User: How does this starting minibinder sit on its target, a bacterial prohead protease?

Binder: QVKYDEDKLTEESAIAIVSGLSPEVGATLKRFIDTQKPFLAMAAKDKGVSPKEVAKMFKNFLKLPMRQMLLYLRKEARGLDEDEVTKEDIEEFQ

Target: MNIKQHLLNTLKTDSVLNLTGDKKVHFIHANNPIAPYIEYMVISETGAEYSEGKENYTKYTVQVDIFSLGNYSELENEIKSVLINAGYCRDQAIDLYENKTGLYHKVMRFNISLPY

Here is the predicted structure of the unmutated complex.
């Protein structure tokens, strides 16, 4: 199972895209984005849930970032909703501010275990 | 083809490699690295992880973002879509 494709397909829905400035979800680096915009990446992968000493699942930690000039609560909640409905579990999140661009920055991490 | 030794990566060398290919993507890599530091600090505080373990976690962290940044740059250089990036991900495990 390709985690990058799984995450993209989960995020790339009308309900999420309609809340973004550019109707896109950007892998790693947003080229010429329009706020509010979304970036995603894979943070880690590890073996999980072994049977007879064999790995049956891979646990992934992924990160989804929102960059916004203003309030992003609706976008944040919709991203959480589509990810939770797809089997992601919330991990930690932090609120940052990007001084160089003047954008509010929400960093959200999620975990999912997928069959190997 | 960009060549480097993943086991010798530092924050500075990773940023230098990527920024040499694209200053904009290098800035994105720096932001991801800076973002990881508070997550590591929370893990160390909450779980009592030793400084040695935190340093190992950070070193291992650099590998996957670096691979993804280089994958992104290959995709952009070739004009590939997200599905083609998926095929190149499989090749990275070689």
């Amino acid at each position: 199972m390709n985690i990058k494709q799984h995450l993209l397909n989960t995020l790339k829905t009308d309900s999420v895209l309609n809340l973004t400035g550019d109707k896109k979800v950007h892998f790693i680096h947003a080229n010429n984005p329009i706020a509010p915009y979304i970036e995603y990446m894979v943070i880690s992968e590890t073996g999980a849930e072994y049977s007879e000493g064999k790995e049956n699942y891979t646990k992934y930690t992924v990160q989804v970032d929102i960059f916004s000039l203003g309030n992003y609560s609706e976008l944040e909640n919709e991203i959480k909703s589509v990810l939770i409905n797809a089997g992601y579990c919330r991990d930690q999140a932090i609120d940052l501010y990007e001084n160089k661009t003047g954008l509010y920055h929400k960093v959200m991490r999620f975990n999912i275990s997928l069959p190997y | 083809q960009v060549k480097y030794d993943e086991d010798k990566l530092t924050e500075e060398s990773a940023i230098a490699i990527v920024s040499g290919l694209s200053p904009e993507v290098g800035a994105t890599l720096k932001r991801f690295i800076d973002t990881q530091k508070p997550f590591l600090a929370m893990a160390a505080k909450d779980k009592g992880v030793s400084p040695k373990e935190v340093a190992k976690m950070f070193k291992n962290f650099l590998k996957l973002p670096m691979r993804q940044m280089l994958l992104y740059l290959r995709k952009e250089a070739r004009g590939l879509d997200e599905d083609e990036v998926t095929k190149e991900d499989i090749e990275e495990f070689q």

Advisor: Its second and third helices lie across the target's strands and neighboring loops. Binder Phe39 rests on the patch around target Ile94, while binder Phe32, Met69 and Tyr72 gather around target Ile28. All structures and binding effects here are computed, not measured, and may be mistaken.

User: What does changing binder arginine 31 to proline do?

Advisor: Arg31, in the second helix, forms a salt bridge with target Glu39 and leans on Phe67. The replacement is predicted to destabilize the complex greatly. No reliable pose emerges, probably because proline both removes the charge and disrupts the helix.

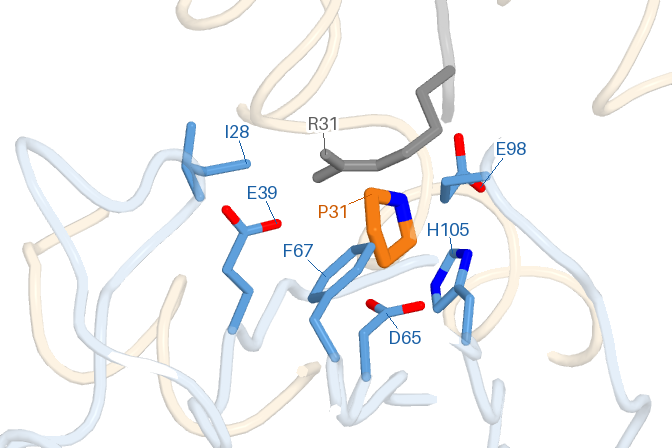
Arginine 31 (gray) to proline (orange), overlaid on the earlier pose near target Glu39 and Phe67 (blue). Dashes in these pictures mark polar contacts in a single prediction; the text counts only contacts that most of the models share.

User: And phenylalanine 39 to tyrosine?

Advisor: Phe39, on the same helix, touches target Gln92, Ile94, Val107 and Arg109. This variant is inferior by the score. Tyrosine loses Val107, suggesting that its hydroxyl fits poorly on this partly nonpolar patch.

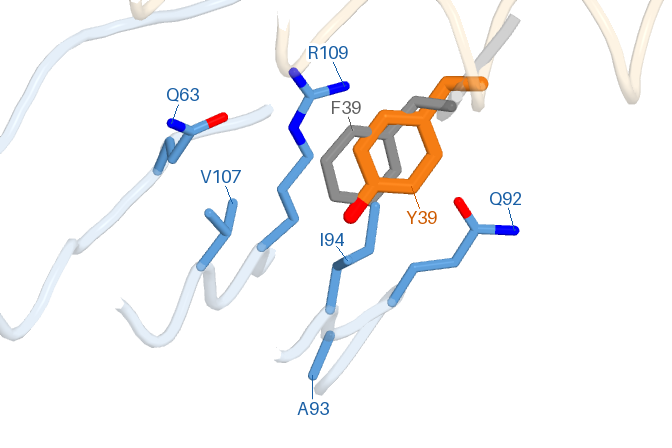
Phenylalanine 39 to tyrosine, with target Gln92, Ile94, Val107 and Arg109.

User: What about aspartate 89 to glutamate?

Advisor: Asp89, in the fourth helix, has no lasting target contact in this design. The replacement is predicted to be harmless, without benefit. Glutamate keeps the charge and finds no partner either.

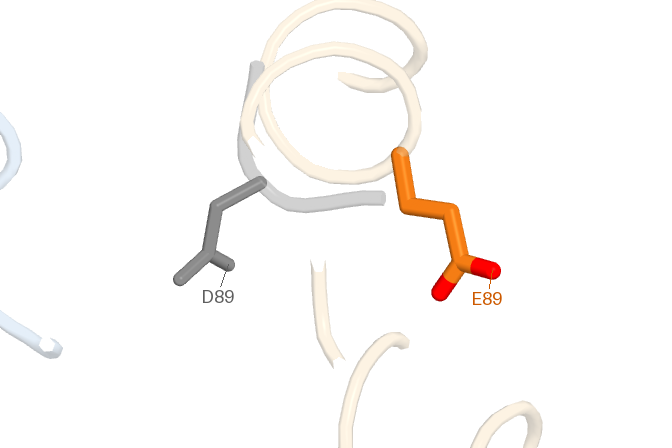
Aspartate 89 to glutamate, overlaid on the new pose, with no target residue close enough to draw.

User: How does glutamate 82 to proline fare?

Advisor: Glu82 lies in a loop against target Leu8. Proline is predicted to stabilize the complex, and this becomes the best design so far. Its backbone hydrogen-bonds to target Lys4, binder Asp83 bonds to the backbone of target Phe27, and binder Val85 meets target Gln5. Proline may hold the loop in a useful shape, outweighing the new proximity of binder Lys75 to the similarly charged Lys4.

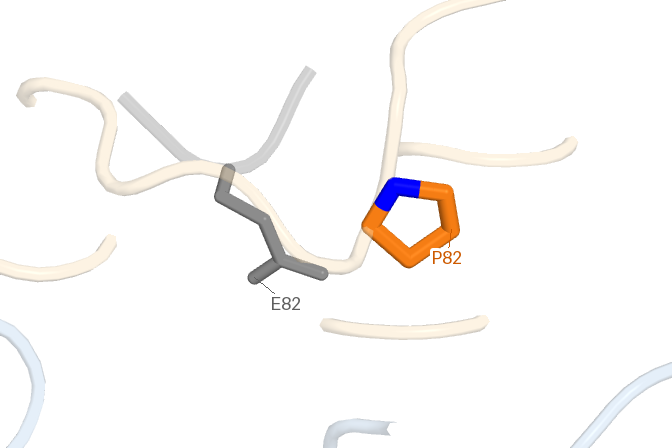
Glutamate 82 to proline, with the old binder laid onto the new pose.

User: Suppose arginine 31 goes to glutamate?

Advisor: Arg31 pairs with target Glu39 and touches Phe67 and Glu98. Reversing its charge is predicted to be harmful. The salt bridge disappears and Glu31 sits near target Glu98, so repulsion is a likely cause.

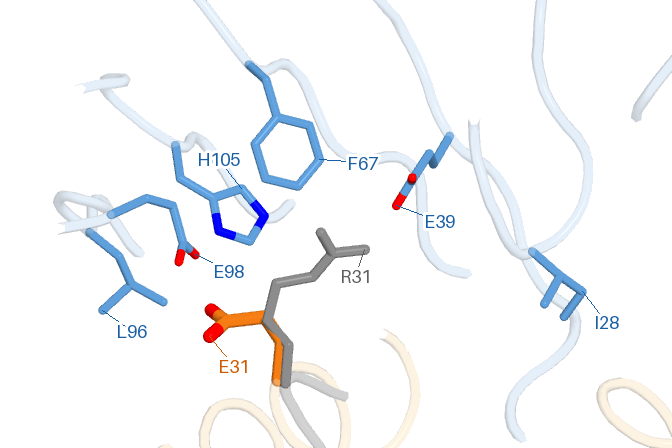
Arginine 31 to glutamate, with target Glu39, Phe67 and Glu98.

User: What about leucine 64 to glycine together with phenylalanine 93 to methionine?

Advisor: Leu64, in the third helix, touches target Ser44; Phe93, near the binder's end, touches target Ile3, Lys4 and Val42. The pair is far inferior by the score. Neither new residue holds a contact, and the pose shifts. Lost packing and a helix loosened by glycine could both contribute, but the effects cannot be separated.

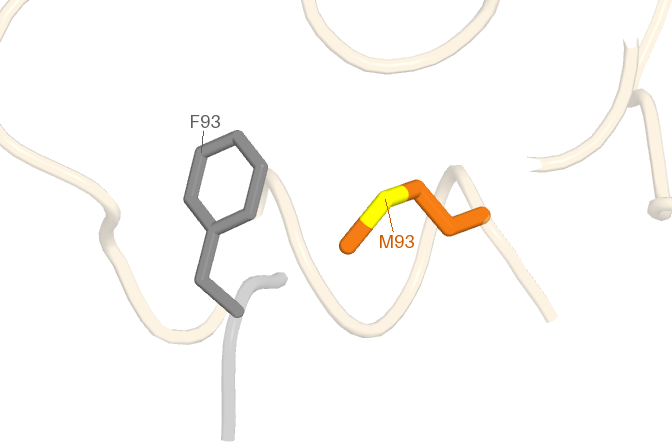
Phenylalanine 93 to methionine, with the old binder laid onto the new pose.

User: And methionine 69 to phenylalanine?

Advisor: Met69, in the third helix, rests on target Ile28. The replacement is predicted to be helpful and is carried forward with Pro82. The ring also touches Ile28, perhaps covering it more firmly than flexible methionine. Nearby, binder Phe32 trades target Ile28 for Ile43, and binder Tyr72 picks up target Phe27.

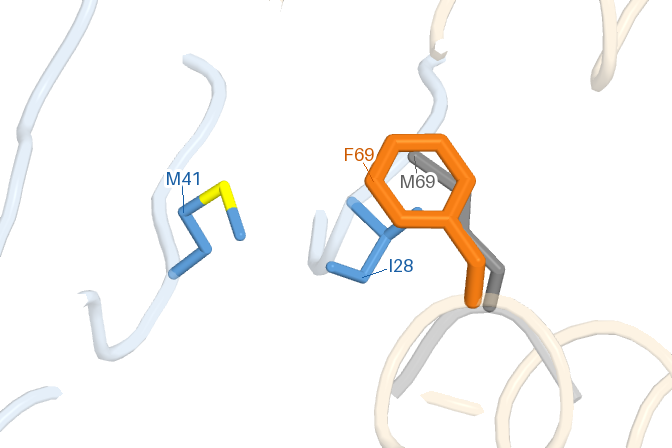
Methionine 69 to phenylalanine, beside target Ile28 and Met41.

User: What happens with phenylalanine 39 to aspartate plus aspartate 89 to tyrosine?

Advisor: Phe39 covers the target's Ile94 patch, and Asp89 now forms a salt bridge with target Lys4. Together the replacements are predicted to destabilize the complex severely. The binder cannot be placed with confidence. Putting a charge on nonpolar surface and removing a salt bridge are both plausible causes.

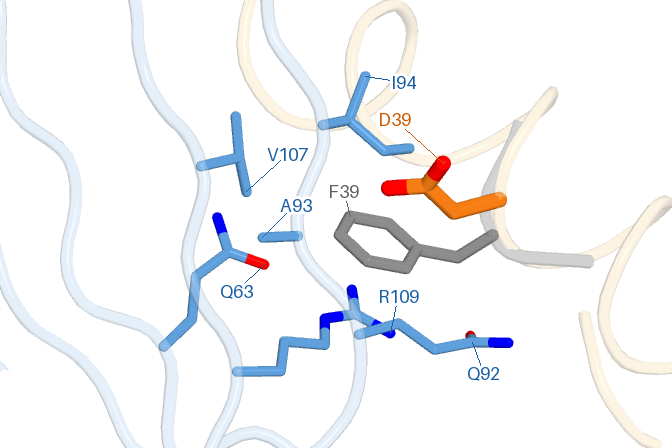
Phenylalanine 39 to aspartate, overlaid on the earlier pose near target Ile94, Val107 and Arg109.

User: How about phenylalanine 32 to asparagine with proline 65 to alanine?

Advisor: Phe32 touches target Met41 and Ile43, and Pro65 also touches Met41. This variant is far superior by the score and becomes the best design so far. Asn32 keeps Met41 and hydrogen-bonds to target Gln63, Ala65 only grazes Met41, and binder Glu84 gains a salt bridge with target Lys12. Asparagine may suit this partly polar spot, and alanine may steady the third helix, but neither can be credited alone.

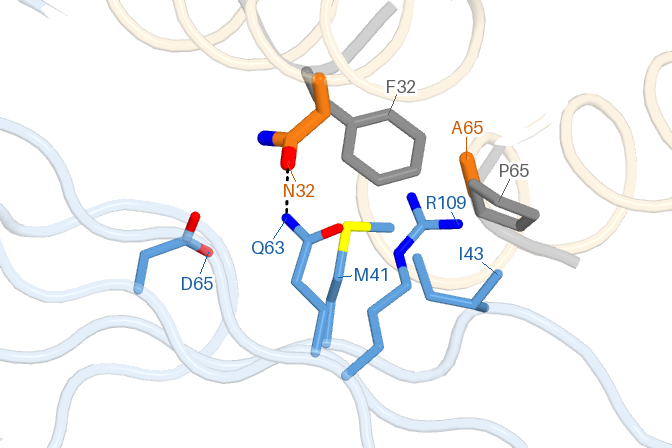
Phenylalanine 32 to asparagine and proline 65 to alanine, with target Met41, Ile43 and Gln63.

User: What does leucine 64 to arginine do?

Advisor: Leu64 lies against target Val42 and Ser44. Predicted stability is about the same, so leucine stays. Arginine keeps both contacts and pairs with target Glu45, but losses elsewhere, including the bridge to target Lys12, may offset that.

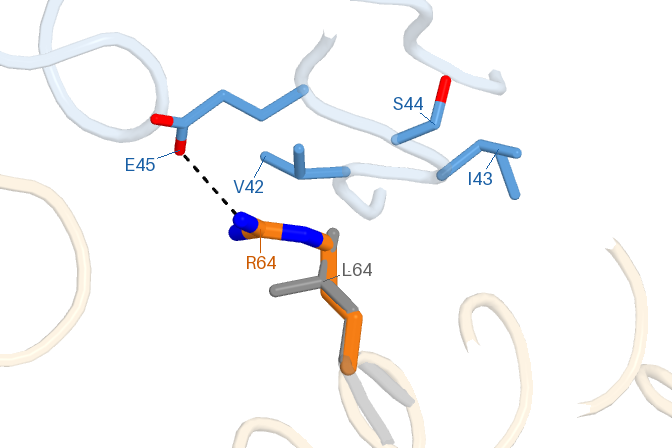
Leucine 64 to arginine, along target Val42, Ser44 and Glu45.

User: And proline 38 to methionine?

Advisor: Pro38, in the second helix, just brushes target Ile94. The variant is level by the score and is not kept. Methionine reaches target Ile94 and Leu96, but the added packing brings no clear advantage.

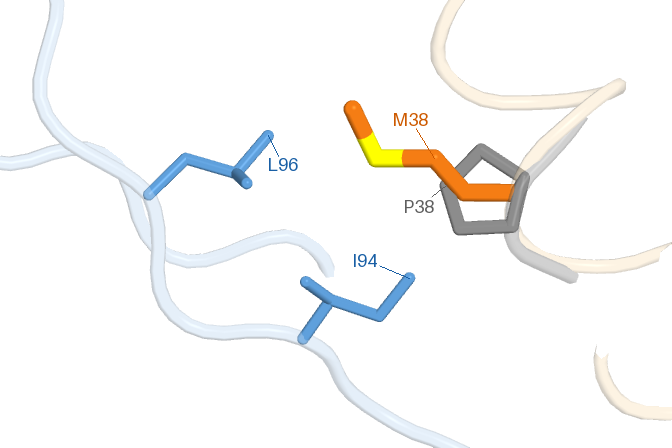
Proline 38 to methionine, beside target Ile94 and Leu96.

User: What about phenylalanine 93 to tyrosine?

Advisor: Phe93 sits against target Ile3, Lys4 and Val42. The replacement is predicted to be harmless. Tyrosine only skims target Asn2 and Phe27, suggesting that the original packing contributes little.

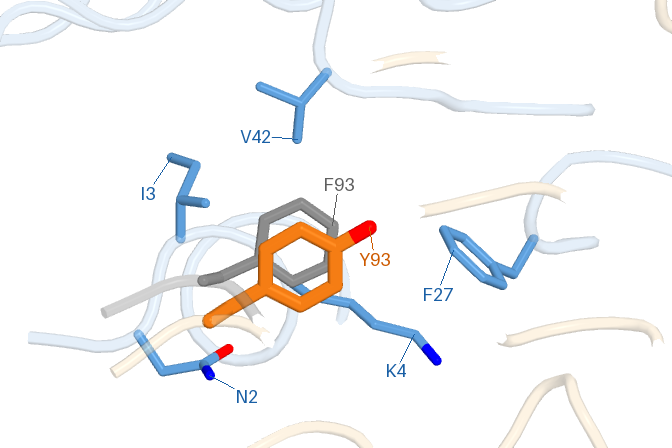
Phenylalanine 93 to tyrosine, with target Asn2, Ile3, Lys4, Phe27 and Val42.

User: Glutamate 24 to glutamine?

Advisor: Glu24, in the second helix, hardly reaches target His29. Predicted binding is essentially unchanged. Glutamine is equally peripheral, so the charge probably matters little.

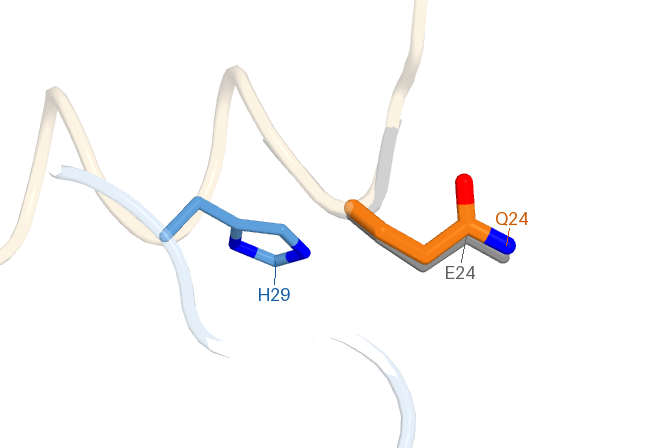
Glutamate 24 to glutamine, near target His29.

User: How does phenylalanine 61 to tyrosine compare?

Advisor: Phe61, in the third helix, rests on target Ile43. The variant roughly ties with the best design so far. Tyrosine preserves that contact, which may be enough. Binder Asn32 loses target Met41 and Gln63, hinting that its hydrogen bond is dispensable.

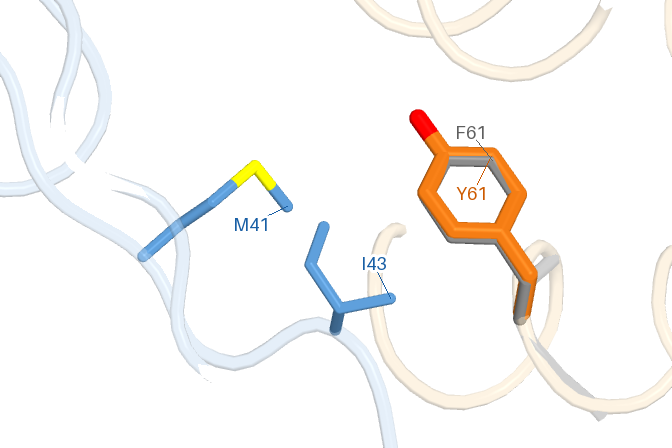
Phenylalanine 61 to tyrosine, with target Met41 and Ile43.

User: And leucine 64 to isoleucine?

Advisor: Leu64 contacts target Val42 and Ser44. This replacement is predicted to be neutral. Isoleucine touches the same pair, as might be expected from its similar size and nonpolar character.

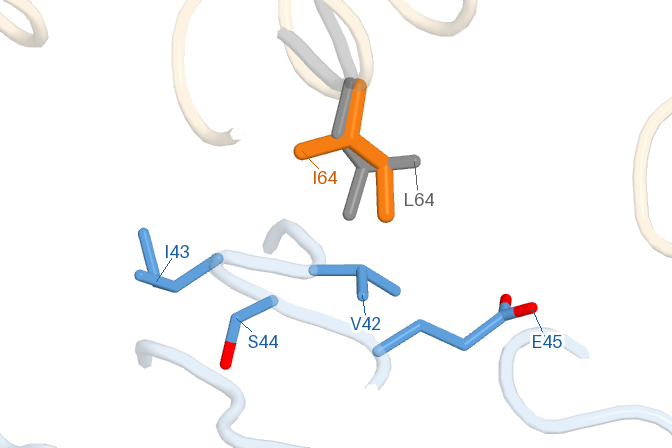
Leucine 64 to isoleucine, beside target Val42 and Ser44.

User: What about phenylalanine 39 to glutamate with phenylalanine 69 to leucine?

Advisor: Phe39 now spans target Gln92, Ala93, Ile94, Val107 and Arg109, while Phe69 covers target Ile28. The combination is predicted to be harmful. Binder Glu39 retains only Ile94 and Arg109, whereas Leu69 still meets Ile28. Thinner packing at position 39 is a likely cause, although leucine may share the blame.

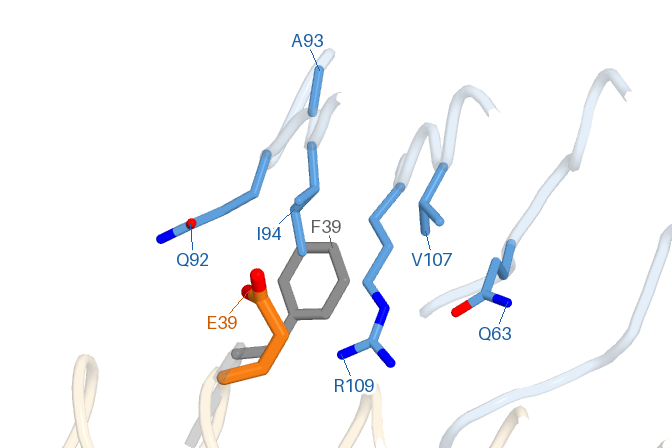
Phenylalanine 39 to glutamate, with target Gln92, Ile94, Val107 and Arg109.

User: Glutamate 24 to methionine plus phenylalanine 93 to isoleucine?

Advisor: Glu24 grazes target His29, and Phe93 touches target Ile3, Lys4 and Val42. By the score, little changes. Met24 remains marginal, while Ile93 meets target Lys4, Phe27 and Val42, apparently an adequate substitute for the ring.

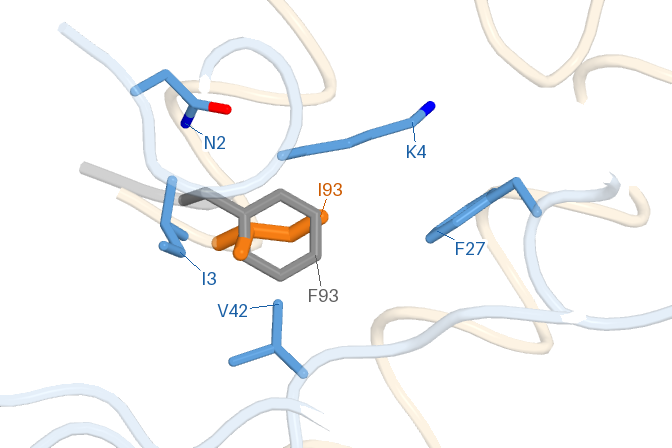
Phenylalanine 93 to isoleucine, near target Lys4, Phe27 and Val42.

User: What of asparagine 60 to lysine with phenylalanine 93 to glutamate?

Advisor: Asn60, in the third helix, has no regular target partner; Phe93 lies on target Ile3, Lys4 and Val42. The pair is predicted to be harmless but is not retained. Lys60 stays free, while Glu93 hydrogen-bonds to target Asn2 and forms a salt bridge with Lys4. These polar contacts may compensate for the lost packing.

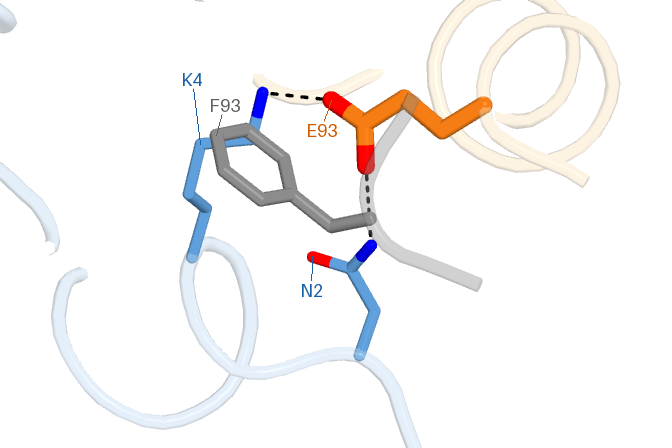
Phenylalanine 93 to glutamate, overlaid on the new pose near target Asn2 and Lys4.

User: And tyrosine 72 to leucine?

Advisor: Tyr72, in the third helix, lies along target Phe27, Ile28 and His29, hydrogen-bonding to the His29 backbone. The variant is about equal by the score, so tyrosine stays. Leucine keeps only Phe27 and Ile28, suggesting that nonpolar coverage matters more here than the hydrogen bond.

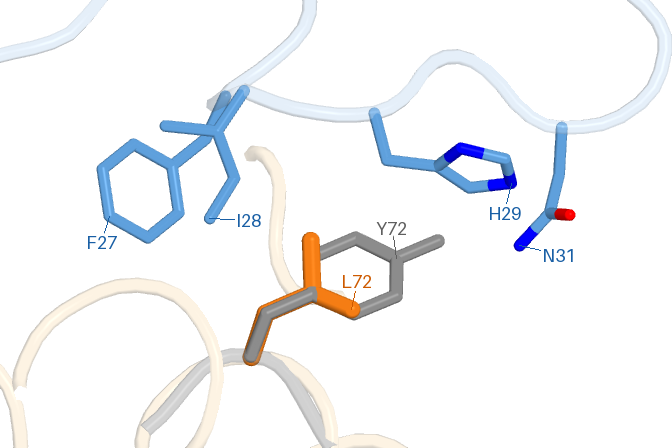
Tyrosine 72 to leucine, with target Phe27, Ile28 and His29.

User: Which design is best overall?

Advisor: The one combining glutamate 82 to proline, methionine 69 to phenylalanine, phenylalanine 32 to asparagine and proline 65 to alanine. It is far superior to the start by the score, and its interface is predicted with confidence.

Its sequence: QVKYDEDKLTEESAIAIVSGLSPEVGATLKRNIDTQKPFLAMAAKDKGVSPKEVAKMFKNFLKLAMRQFLLYLRKEARGLDPDEVTKEDIEEFQ

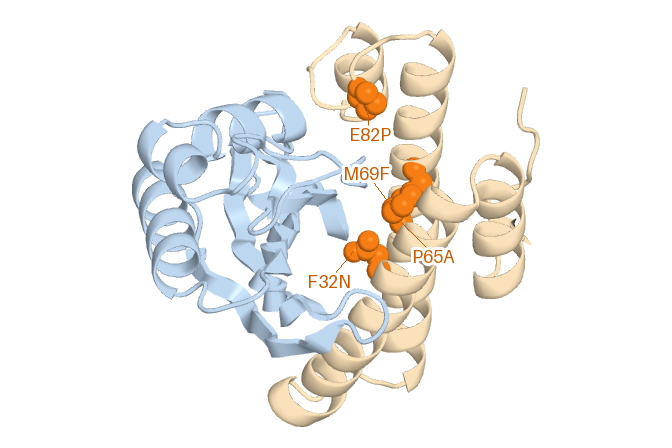
The final complex, with the target pale blue, the binder pale orange and side chains that differ from the start as orange spheres.

User: What does this target want from a binder?

Advisor: On the binder's second helix, the predictions favor phenylalanine at 39 over target Ile94 and Val107, and positively charged arginine at 31 beside target Glu39. On the third, they favor nonpolar coverage of target Phe27 and Ile28, with phenylalanine at 69 and tyrosine or leucine at 72. They also favor asparagine at 32 together with alanine at 65, and proline at 82 in the loop near target Lys4.

Other binder positions look more permissive: 61 accepts either aromatic ring tried, 64 accepts leucine, isoleucine or arginine, and 24, 38 and 93 tolerate change. Extra contacts alone do not guarantee better predicted binding.

The predictions argue against proline or a negative charge at binder position 31, and against tyrosine at 39. Acidic residues at 39 and glycine at 64 also look unfavorable, though that evidence comes only from paired replacements.